The target is a bacterial flavoprotein domain-containing protein.

Target sequence: MRFDKFSFGFLQIDGSTYEHDVVIDHGEIRKRKKRPLSVEEDIPWKCHRLVVGTGAYGKLPVMKEVRRKAERHKVKLVILPTIKAIKALQQGSEDTNAILHVTC

Starting minibinder sequence: SEVREILLKIKKKLNKEDFLVFLAILGHEAKGVPFDFNLSLEENFEEFVKYFSKYSVKELKEMLKNLLVFVENAFPSEEKKRFKELVKEVLQ

Structure prediction before any mutation:
């Protein structure tokens, strides 16, 4: 998986453009709605590490129950502004899923 | 150019990770300069300088003023004071 470009509301991965939030689950990309990240969402927990990109301005709320569930599932939860999250994914993605917010 | 000097001053005051976030936010104001992961940080900086050189210093300062509120959430808490002071200095 190759990250190409990022700006507000725009993410390019493997030549494909996404103008919405994405979930990366075992290398498969799907859309997510723009909402606070909560345990009620279909979060891809089957990984060693879950990287959450909180948007260009880092404003995506991540509910505290998400952190608790990550601990219970023994998932390393990494929460960063989206451009830093993508840099972290580029540096290593073994057994890693991601949730990337692309706006605020 | 004076635009380049302003952007370079900001670049020198931030660590690499925070400058990366700054470029992404500044690209939002430009809307036409996405961050390119196939380029180095320095190459991305030069692309941004080329783009923003079409704006006056006054326009760039106005963009930076408008971003001040939003950037405080994008930086670690210890860097927020330095960034706010830098933006205030630049806006003089």
């Amino acid at each position: 998986m190759r990250f190409d470009k990022f700006s507000f509301g725009f993410l390019q991965i493997d030549g494909s453009t996404y103008e919405h939030d994405v979930v990366i689950d075992h290398g498969e990309i799907r859309k997510r709605k723009k909402r606070p990240l909560s345990v009620e969402e279909d979060i891809p927990w089957k990984c060693h590490r879950l990287v959450v990109g909180t948007g260009a301005y880092g404003k995506l709320p991540v509910m505290k129950e998400v952190r608790r569930k990550a601990e219970r599932h023994k998932v390393k939860l990494v929460i960063l502004p989206t451009i830093k999250a993508i840099k972290a994914l580029q540096q290593g993605s073994e057994d890693t899923n991601a949730i990337l917010h692309v706006t605020c | 150019s004076e635009v380049r000097e302003i952007l370079l001053k900001i670049k020198k005051k931030l660590n690499k990770e925070d400058f990366l976030v700054f470029l992404a936010i500044l690209g939002h104001e430009a809307k036409g300069v996405p961050f390119d992961f196939n380029l180095s940080l320095e190459e991305n900086f030069e692309e941004f300088v080329k783009y923003f050189s079409k704006y006056s210093v006054k326009e760039l300062k106005e963009m930076l003023k408008n971003l001040l509120v939003f950037v405080e959430n994008a930086f670690p808490s210890e860097e927020k004071k330095r960034f706010k002071e830098l933006v205030k200095e630049v806006l003089q």

All structures and binding outcomes here are computed predictions, and none was measured experimentally.

## Design 1: L20M+H28Q+F70N+Q92N

In the binder's second helix, L20 lay against target I83 and K87, while H28 touched target F8 and Y57 and hydrogen-bonded to the latter. F70, in the fourth helix, also met Y57, and the terminal Q92 had no lasting contact. The combination was classed as affinity-neutral in the prediction, so the starting binder remained the running best.

M20 kept leucine's partners, Q28 kept F8 and the hydrogen bond, N70 only grazed Y57, and N92 stayed free. A neutral total can conceal opposing effects.

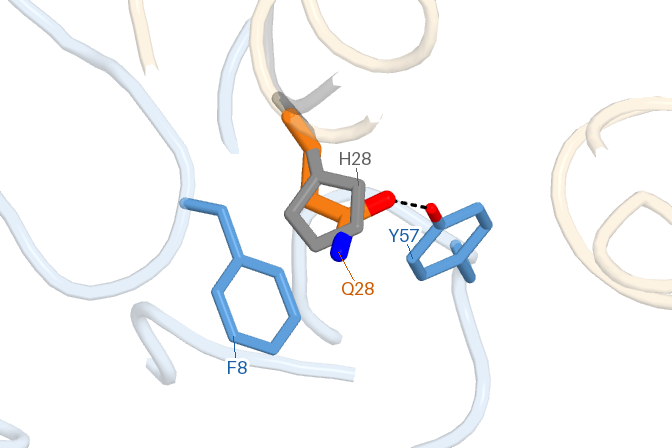
H28Q near target F8 and Y57, with the old side chain gray, the new one orange and target residues blue. Each close-up shows one of several predicted models, with close polar atoms joined by dashes; a bond that most other predictions lack is treated as absent in the text.

## Design 2: F37Y

Binder loop residue F37 nestled among target F3, D4, K5, F6, I83, I86, K87 and Q90, with a backbone hydrogen bond to D4. The tyrosine variant was predicted to bind about as strongly as the running best and was not kept.

Y37 held most of these contacts and added a hydrogen bond to the I83 backbone, but lost F3, while binder A24 left target F6. The polar gain may have offset the lost packing.

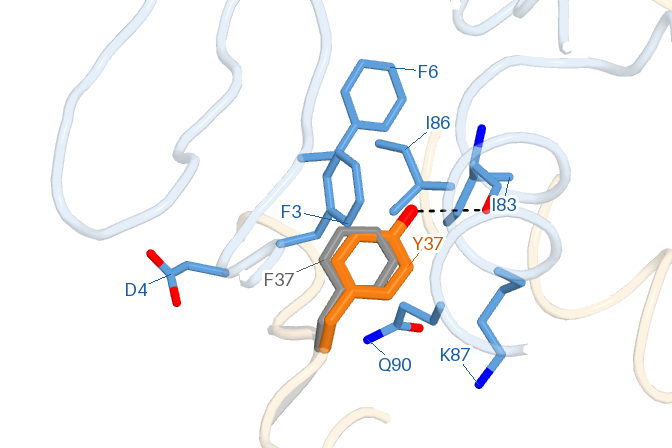
F37Y among target F3, D4, F6, I83, I86, K87 and Q90.

## Design 3: F37M

The same well-enclosed phenylalanine was replaced by methionine. The predicted outcome was a loss of affinity.

M37 preserved the backbone bond to target D4 but no longer reached F3, F6 or Q90, and binder F70 lost target Y57. Since tyrosine was tolerated, this site probably needs a broad aromatic ring, which a flexible hydrophobic chain replaces poorly.

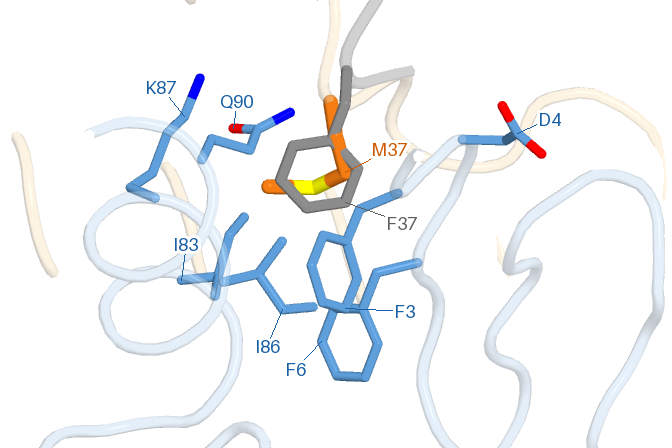
F37M among target F3, D4, F6, I83, I86, K87 and Q90.

## Design 4: F35L

F35, in the same binder loop, touched target I83 and formed a backbone hydrogen bond with target F6. With F35L, modelled affinity roughly matched the running best, and phenylalanine stayed.

Leucine maintained both interactions, although binder F37 lost target Q90. A smaller hydrophobic side chain seemed sufficient in this setting.

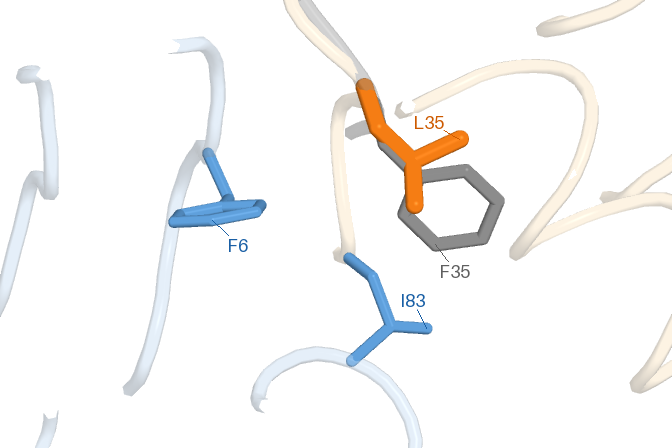
F35L beside target F6 and I83.

## Design 5: F70N

F70, in the binder's fourth helix, rested against target Y57. After F70N alone, the binder was expected to bind far more tightly, and this became the running best.

N70 still touched Y57 and added a hydrogen bond to target K59. Binder H28 gained target A56 and binder E29 hydrogen-bonded to Y57, though A24 lost target F6. The small amide probably suited the neighboring lysine and let the target loop settle against the binder. The other substitutions in design 1 had apparently masked this benefit.

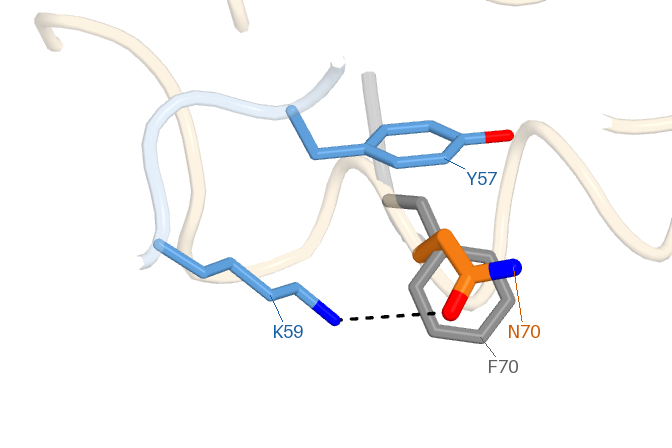
F70N beside target Y57 and K59.

## Design 6: L67Y

L67, a turn earlier in the binder's fourth helix, only brushed target Y57. Taken on its own, L67Y appeared to disfavor binding in the prediction and was dropped.

Y67 made no lasting target contact. The larger ring brought no evident benefit, but so small a contact change does not explain the loss.

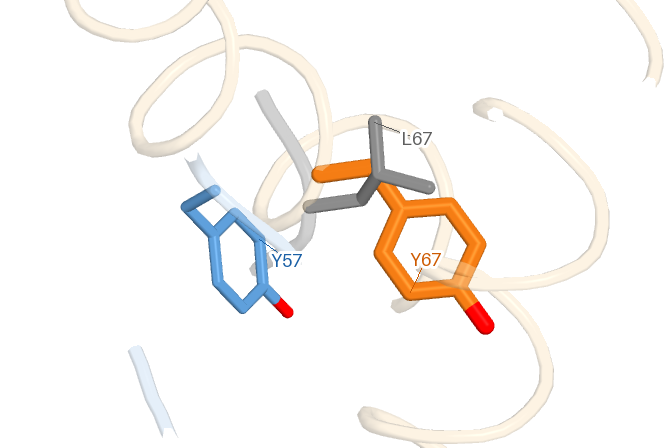
L67Y near target Y57.

## Design 7: G27L

G27, in the binder's second helix, made only glancing contact with target S7. G27L was classed as affinity-reducing in the prediction.

Leucine engaged S7 no better. A bulky nonpolar side chain may be ill suited to this edge of the target strand, though the contacts leave the cause uncertain.

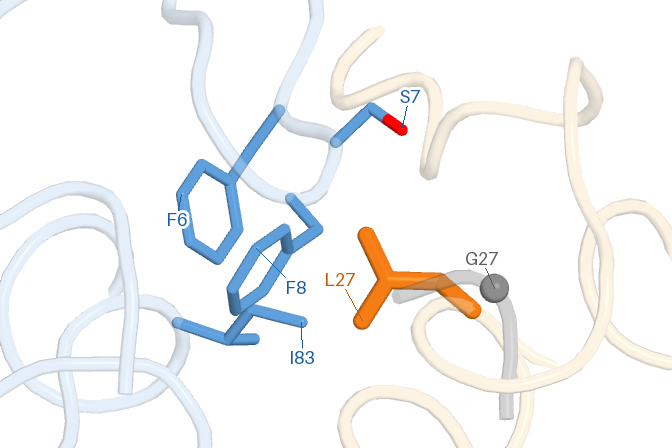
G27L near target F6, S7, F8 and I83.

## Design 8: F35L

F35L was tried again, now alongside N70, at the binder loop position that touched target I83 and bonded to the F6 backbone. The variant was predicted to bind less strongly than the running best.

The backbone bond survived, but both L35 and binder L20 lost I83. Leucine had held that contact in design 4, so its adequacy seems to depend on the surrounding interface.

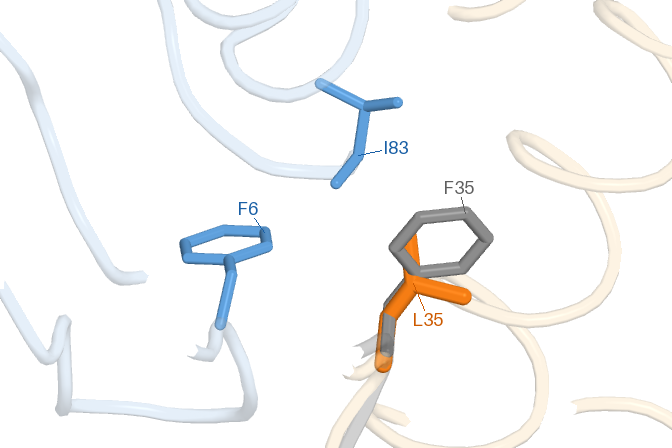
F35L near target F6 and I83.

## Design 9: L20Y

L20, in the binder's second helix, leaned on target I83 and K87. The predicted outcome of L20Y was a large loss of affinity.

Y20 scarcely reached either partner. Binder H28 gained a hydrogen bond to target Y57 but lost A56. The rigid ring probably could not fit against the target helix as leucine did.

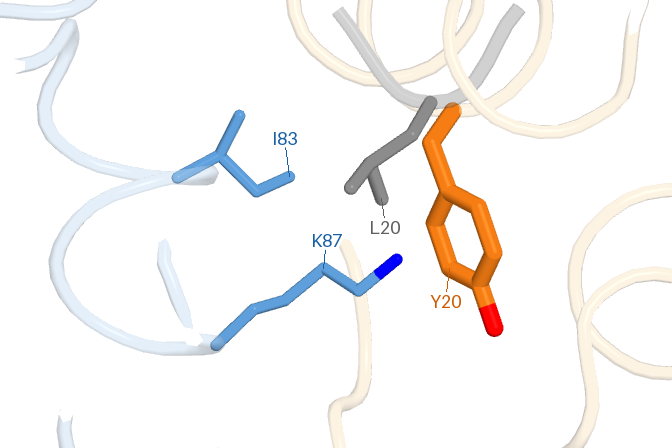
L20Y near target I83 and K87.

## Design 10: L20W

The same binder leucine, against target I83 and K87, became tryptophan. Modelled affinity fell far below that of the running best.

W20 touched K87 but not I83. Both aromatic replacements gave up close packing with I83, suggesting that shape matters more here than hydrophobic bulk.

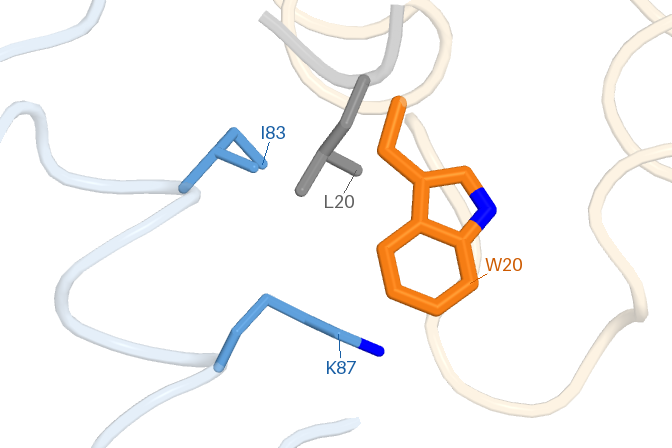
L20W near target I83 and K87.

## Design 11: H28Q

In the running best, H28 of the binder's second helix touched target F8 and A56. After H28Q, the binder was expected to bind more loosely.

Q28 kept F8 and exchanged A56 for Y57, while binder E29 lost its hydrogen bond to Y57. The histidine ring may better support the arrangement that came with N70. That could also help explain design 1, which contained both substitutions.

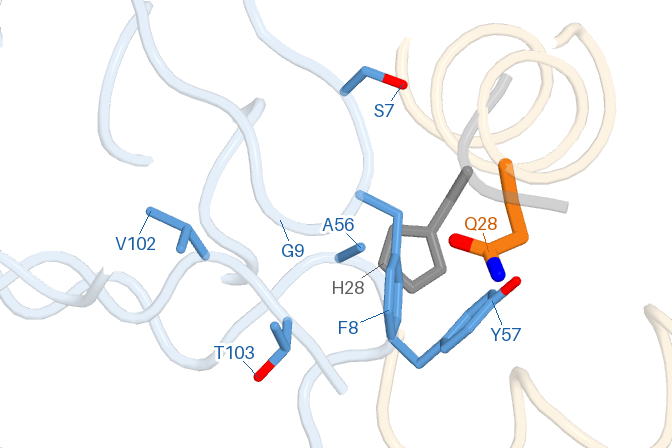
H28Q near target S7, F8, G9, A56, Y57, V102 and T103.

## Design 12: I25S

I25, in the binder's second helix, sat against target A56 and Y57. On its own, I25S appeared to disfavor modelled binding.

S25 still touched Y57, hydrogen-bonded to the A56 backbone and used its own backbone to bond to Y57, while binder H28 lost A56. New hydrogen bonds must repay the cost of shedding water, and these probably failed to replace isoleucine's nonpolar surface.

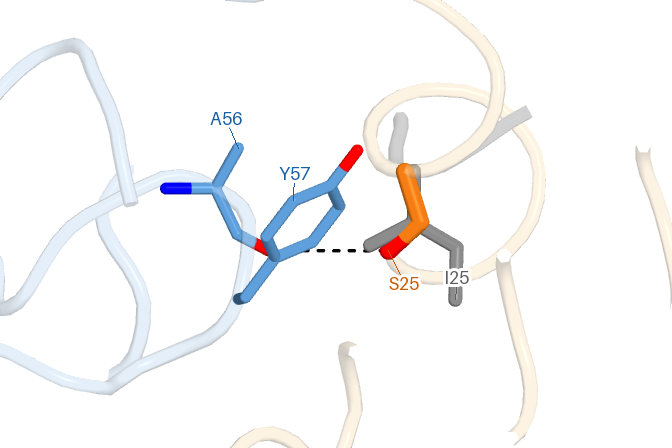
I25S beside target A56 and Y57.

## Design 13: I25L

The same binder isoleucine, against target A56 and Y57, was exchanged for its isomer leucine. I25L was classed as affinity-enhancing in the prediction and became the running best.

L25 touched only Y57, and the binder shifted on the target. Binder E17 gained a salt bridge to target K87, L20 reached target F6, and the A24 backbone hydrogen-bonded to Y57. Meanwhile L20, V21 and A24 lost target K87, K84 and I83, respectively. Leucine retained the nonpolar bulk that serine lacked, and its different branching may have allowed a better seating.

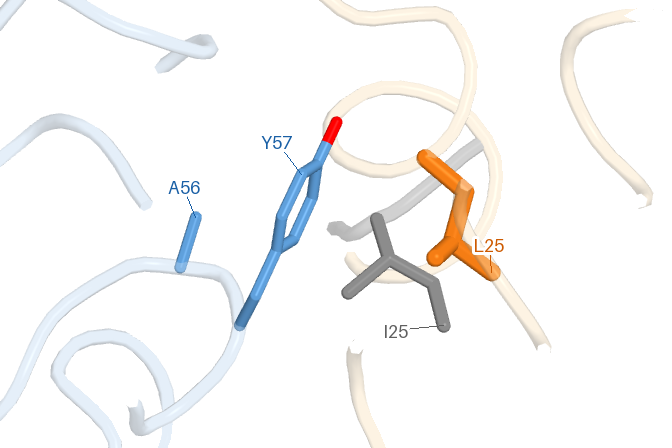
I25L beside target A56 and Y57.

## Design 14: E17D+K31R+F52E+N73K

Binder E17, in the second helix, and K31, in a loop, formed salt bridges with target K87 and E19, respectively. Loop residue N73 touched target K59, while F52 in the third helix had no lasting target contact. The variant was predicted to bind far less strongly than the running best.

Both bridges disappeared as the binder moved. D17 only grazed target K84, R31 lay against target F8, K73 scarcely met K59, and E52 stayed off the target. Lost charge pairing or a disturbed binder fold could be responsible, but no substitution was isolated.

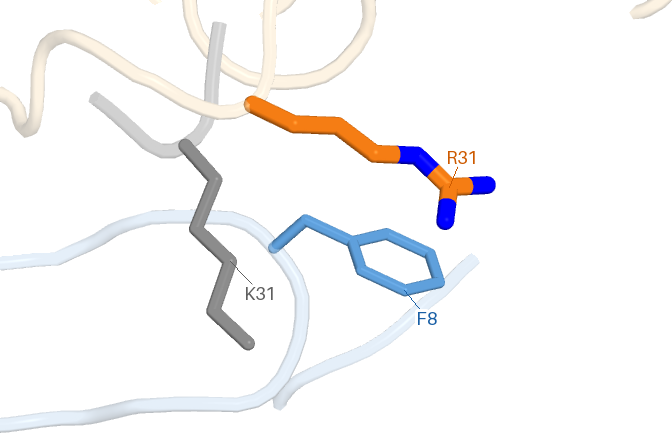
K31R near target F8, with the old binder superimposed on the new pose.

## Design 15: L20M

Binder L20 now touched target F6 and I83. The predicted outcome of L20M was a loss of affinity.

M20 kept I83 and traded F6 for K87 as the binder shifted. Some packing returned elsewhere, but the salt bridges of binder E17 and K31 and the A24 backbone bond to target Y57 were lost. Methionine seemed to fit locally without supporting the arrangement gained in design 13.

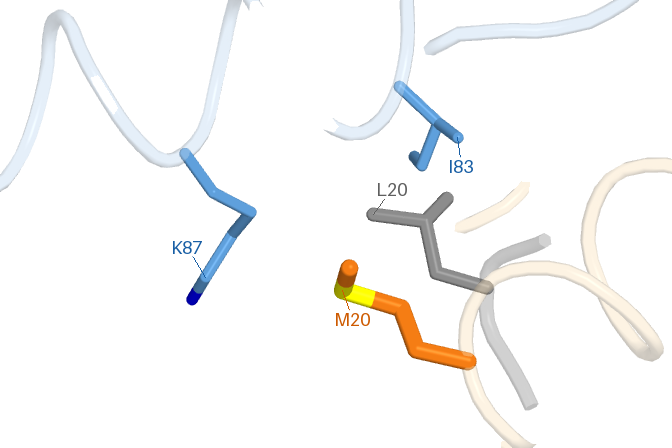
L20M beside target I83 and K87, with the old binder superimposed on the new pose.

## Design 16: D36N

D36, between the binder's two loop phenylalanines, lay against target K5. With D36N, modelled affinity decreased relative to the running best.

N36 still touched K5, but the binder moved, losing the E17 salt bridge, L20's contact with target F6 and the A24 backbone bond. Removing a negative charge beside a lysine may have weakened their attraction, although no salt bridge had been seen there.

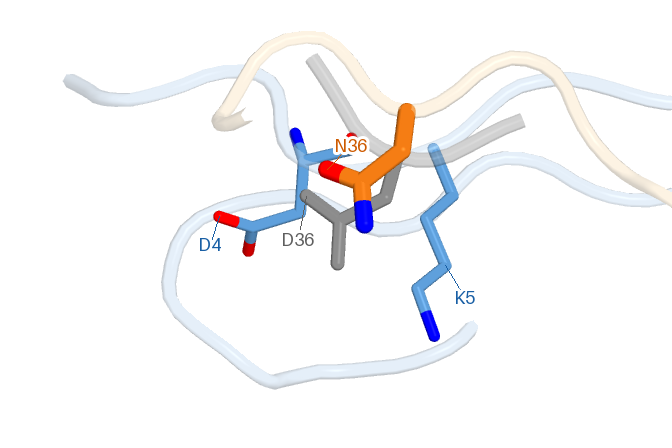
D36N near target D4 and K5.

## Design 17: E47K

E47, in the binder's third helix, had no lasting target contact. After E47K, the binder was expected to bind far more loosely.

K47 also stayed clear, yet the binder shifted, and its E17, L20 and V21 lost target K87, F6 and I83, respectively. Direct contacts do not explain this. The charge reversal might have disturbed the binder's fold or its attraction to a lysine-rich target face.

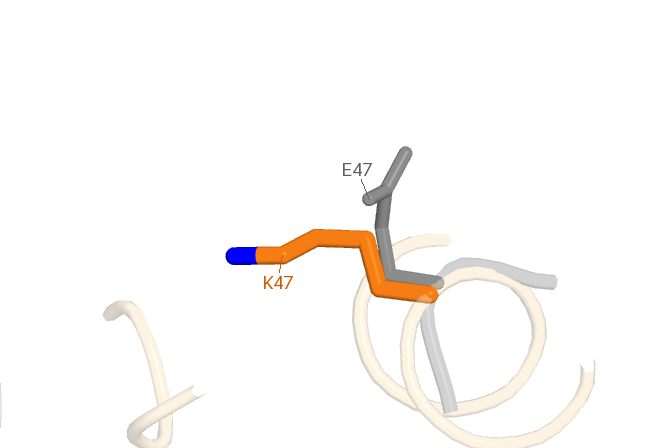
E47K, with the old binder superimposed on the new pose and no target residue near enough to draw.

## Design 18: E17D+F52E+V69K+V90I

Binder E17 paired with target K87, whereas F52, V69 and V90, in the third, fourth and fifth helices, had no lasting target contacts. Taken together, the substitutions appeared to disfavor modelled binding strongly.

D17 and K69 only brushed target K84 and K59, and E52 and I90 stayed away. The binder moved and lost both salt bridges. As in design 14, F52E put a charge where a hydrophobic ring may have supported the fold, but it was never tested alone.

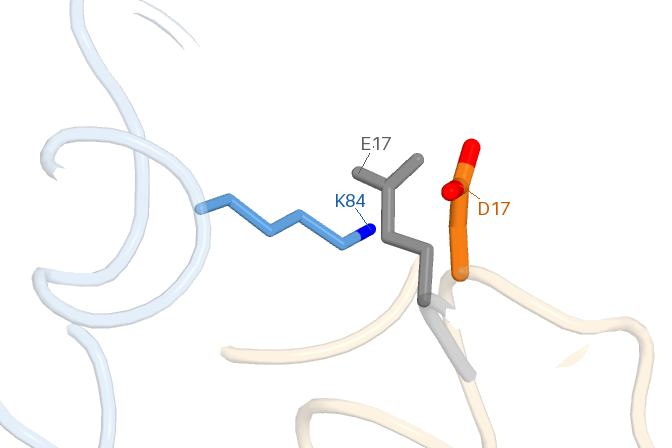
E17D near target K84, with the old binder superimposed on the new pose.

## Design 19: E17D+L20M+G27T+V90I

In the binder's second helix, E17 paired with target K87, L20 touched target F6 and I83, and G27 grazed target F8 and Y57. V90 had no lasting target contact. The combination was classed as affinity-enhancing in the prediction and became the running best.

The binder shifted again. M20 spread across target I83, K84 and K87, and T27 met S7 and hydrogen-bonded to the F8 backbone. D17 scarcely reached K84, but binder D18 regained a salt bridge to it, while I90 stayed free. The K31 bridge and A24 backbone bond were lost.

Threonine's hydroxyl offered the strand edge a partner that leucine could not, but no single substitution can be credited. L20M had lowered predicted affinity alone, so context evidently mattered.

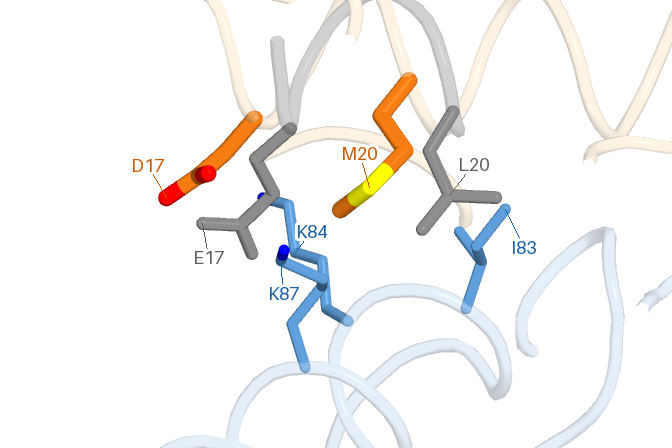
L20M and E17D near target I83, K84 and K87, with the old binder superimposed on the new pose.

## What the predictions favor

The best design overall was design 19, carrying E17D+L20M+I25L+G27T+F70N+V90I. It was predicted to bind far better than the starting binder, with a confidently modelled interface.

Final sequence: SEVREILLKIKKKLNKDDFMVFLALLTHEAKGVPFDFNLSLEENFEEFVKYFSKYSVKELKEMLKNLLVNVENAFPSEEKKRFKELVKEILQ

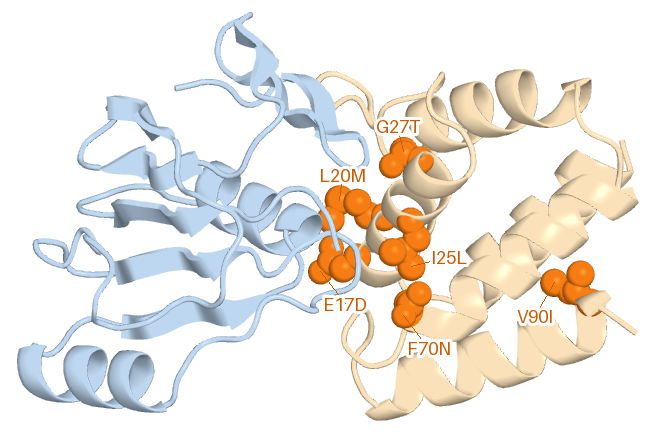
The final complex, with the target pale blue, the binder pale orange and side chains that differ from the start as orange spheres.

Along the target's D4 to F8 strand and the neighboring helix, the predictions favor an aromatic anchor at binder position 37 and backbone hydrogen bonds from positions 35 and 37. Phenylalanine was the more dependable choice at 35, and aspartate was preferred to asparagine beside target K5. Target I83 is best met by nonaromatic hydrophobic side chains: leucine or, in the right context, methionine at 20, supported by V21 and A24. Binder D18 supplies a countercharge for target K84.

Around the target's A56 to K59 loop, the predictions favor leucine at binder position 25, histidine at 28 and asparagine at 70, which gave the largest isolated gain. Threonine at 27 can bond to the target strand, though it was tested only in combination.

The choices to avoid are aromatic rings at 20, methionine at 37, serine at 25, leucine at 27 and tyrosine at 67. Charge changes away from the interface also call for caution, since E47K alone sharply reduced predicted affinity without touching the target.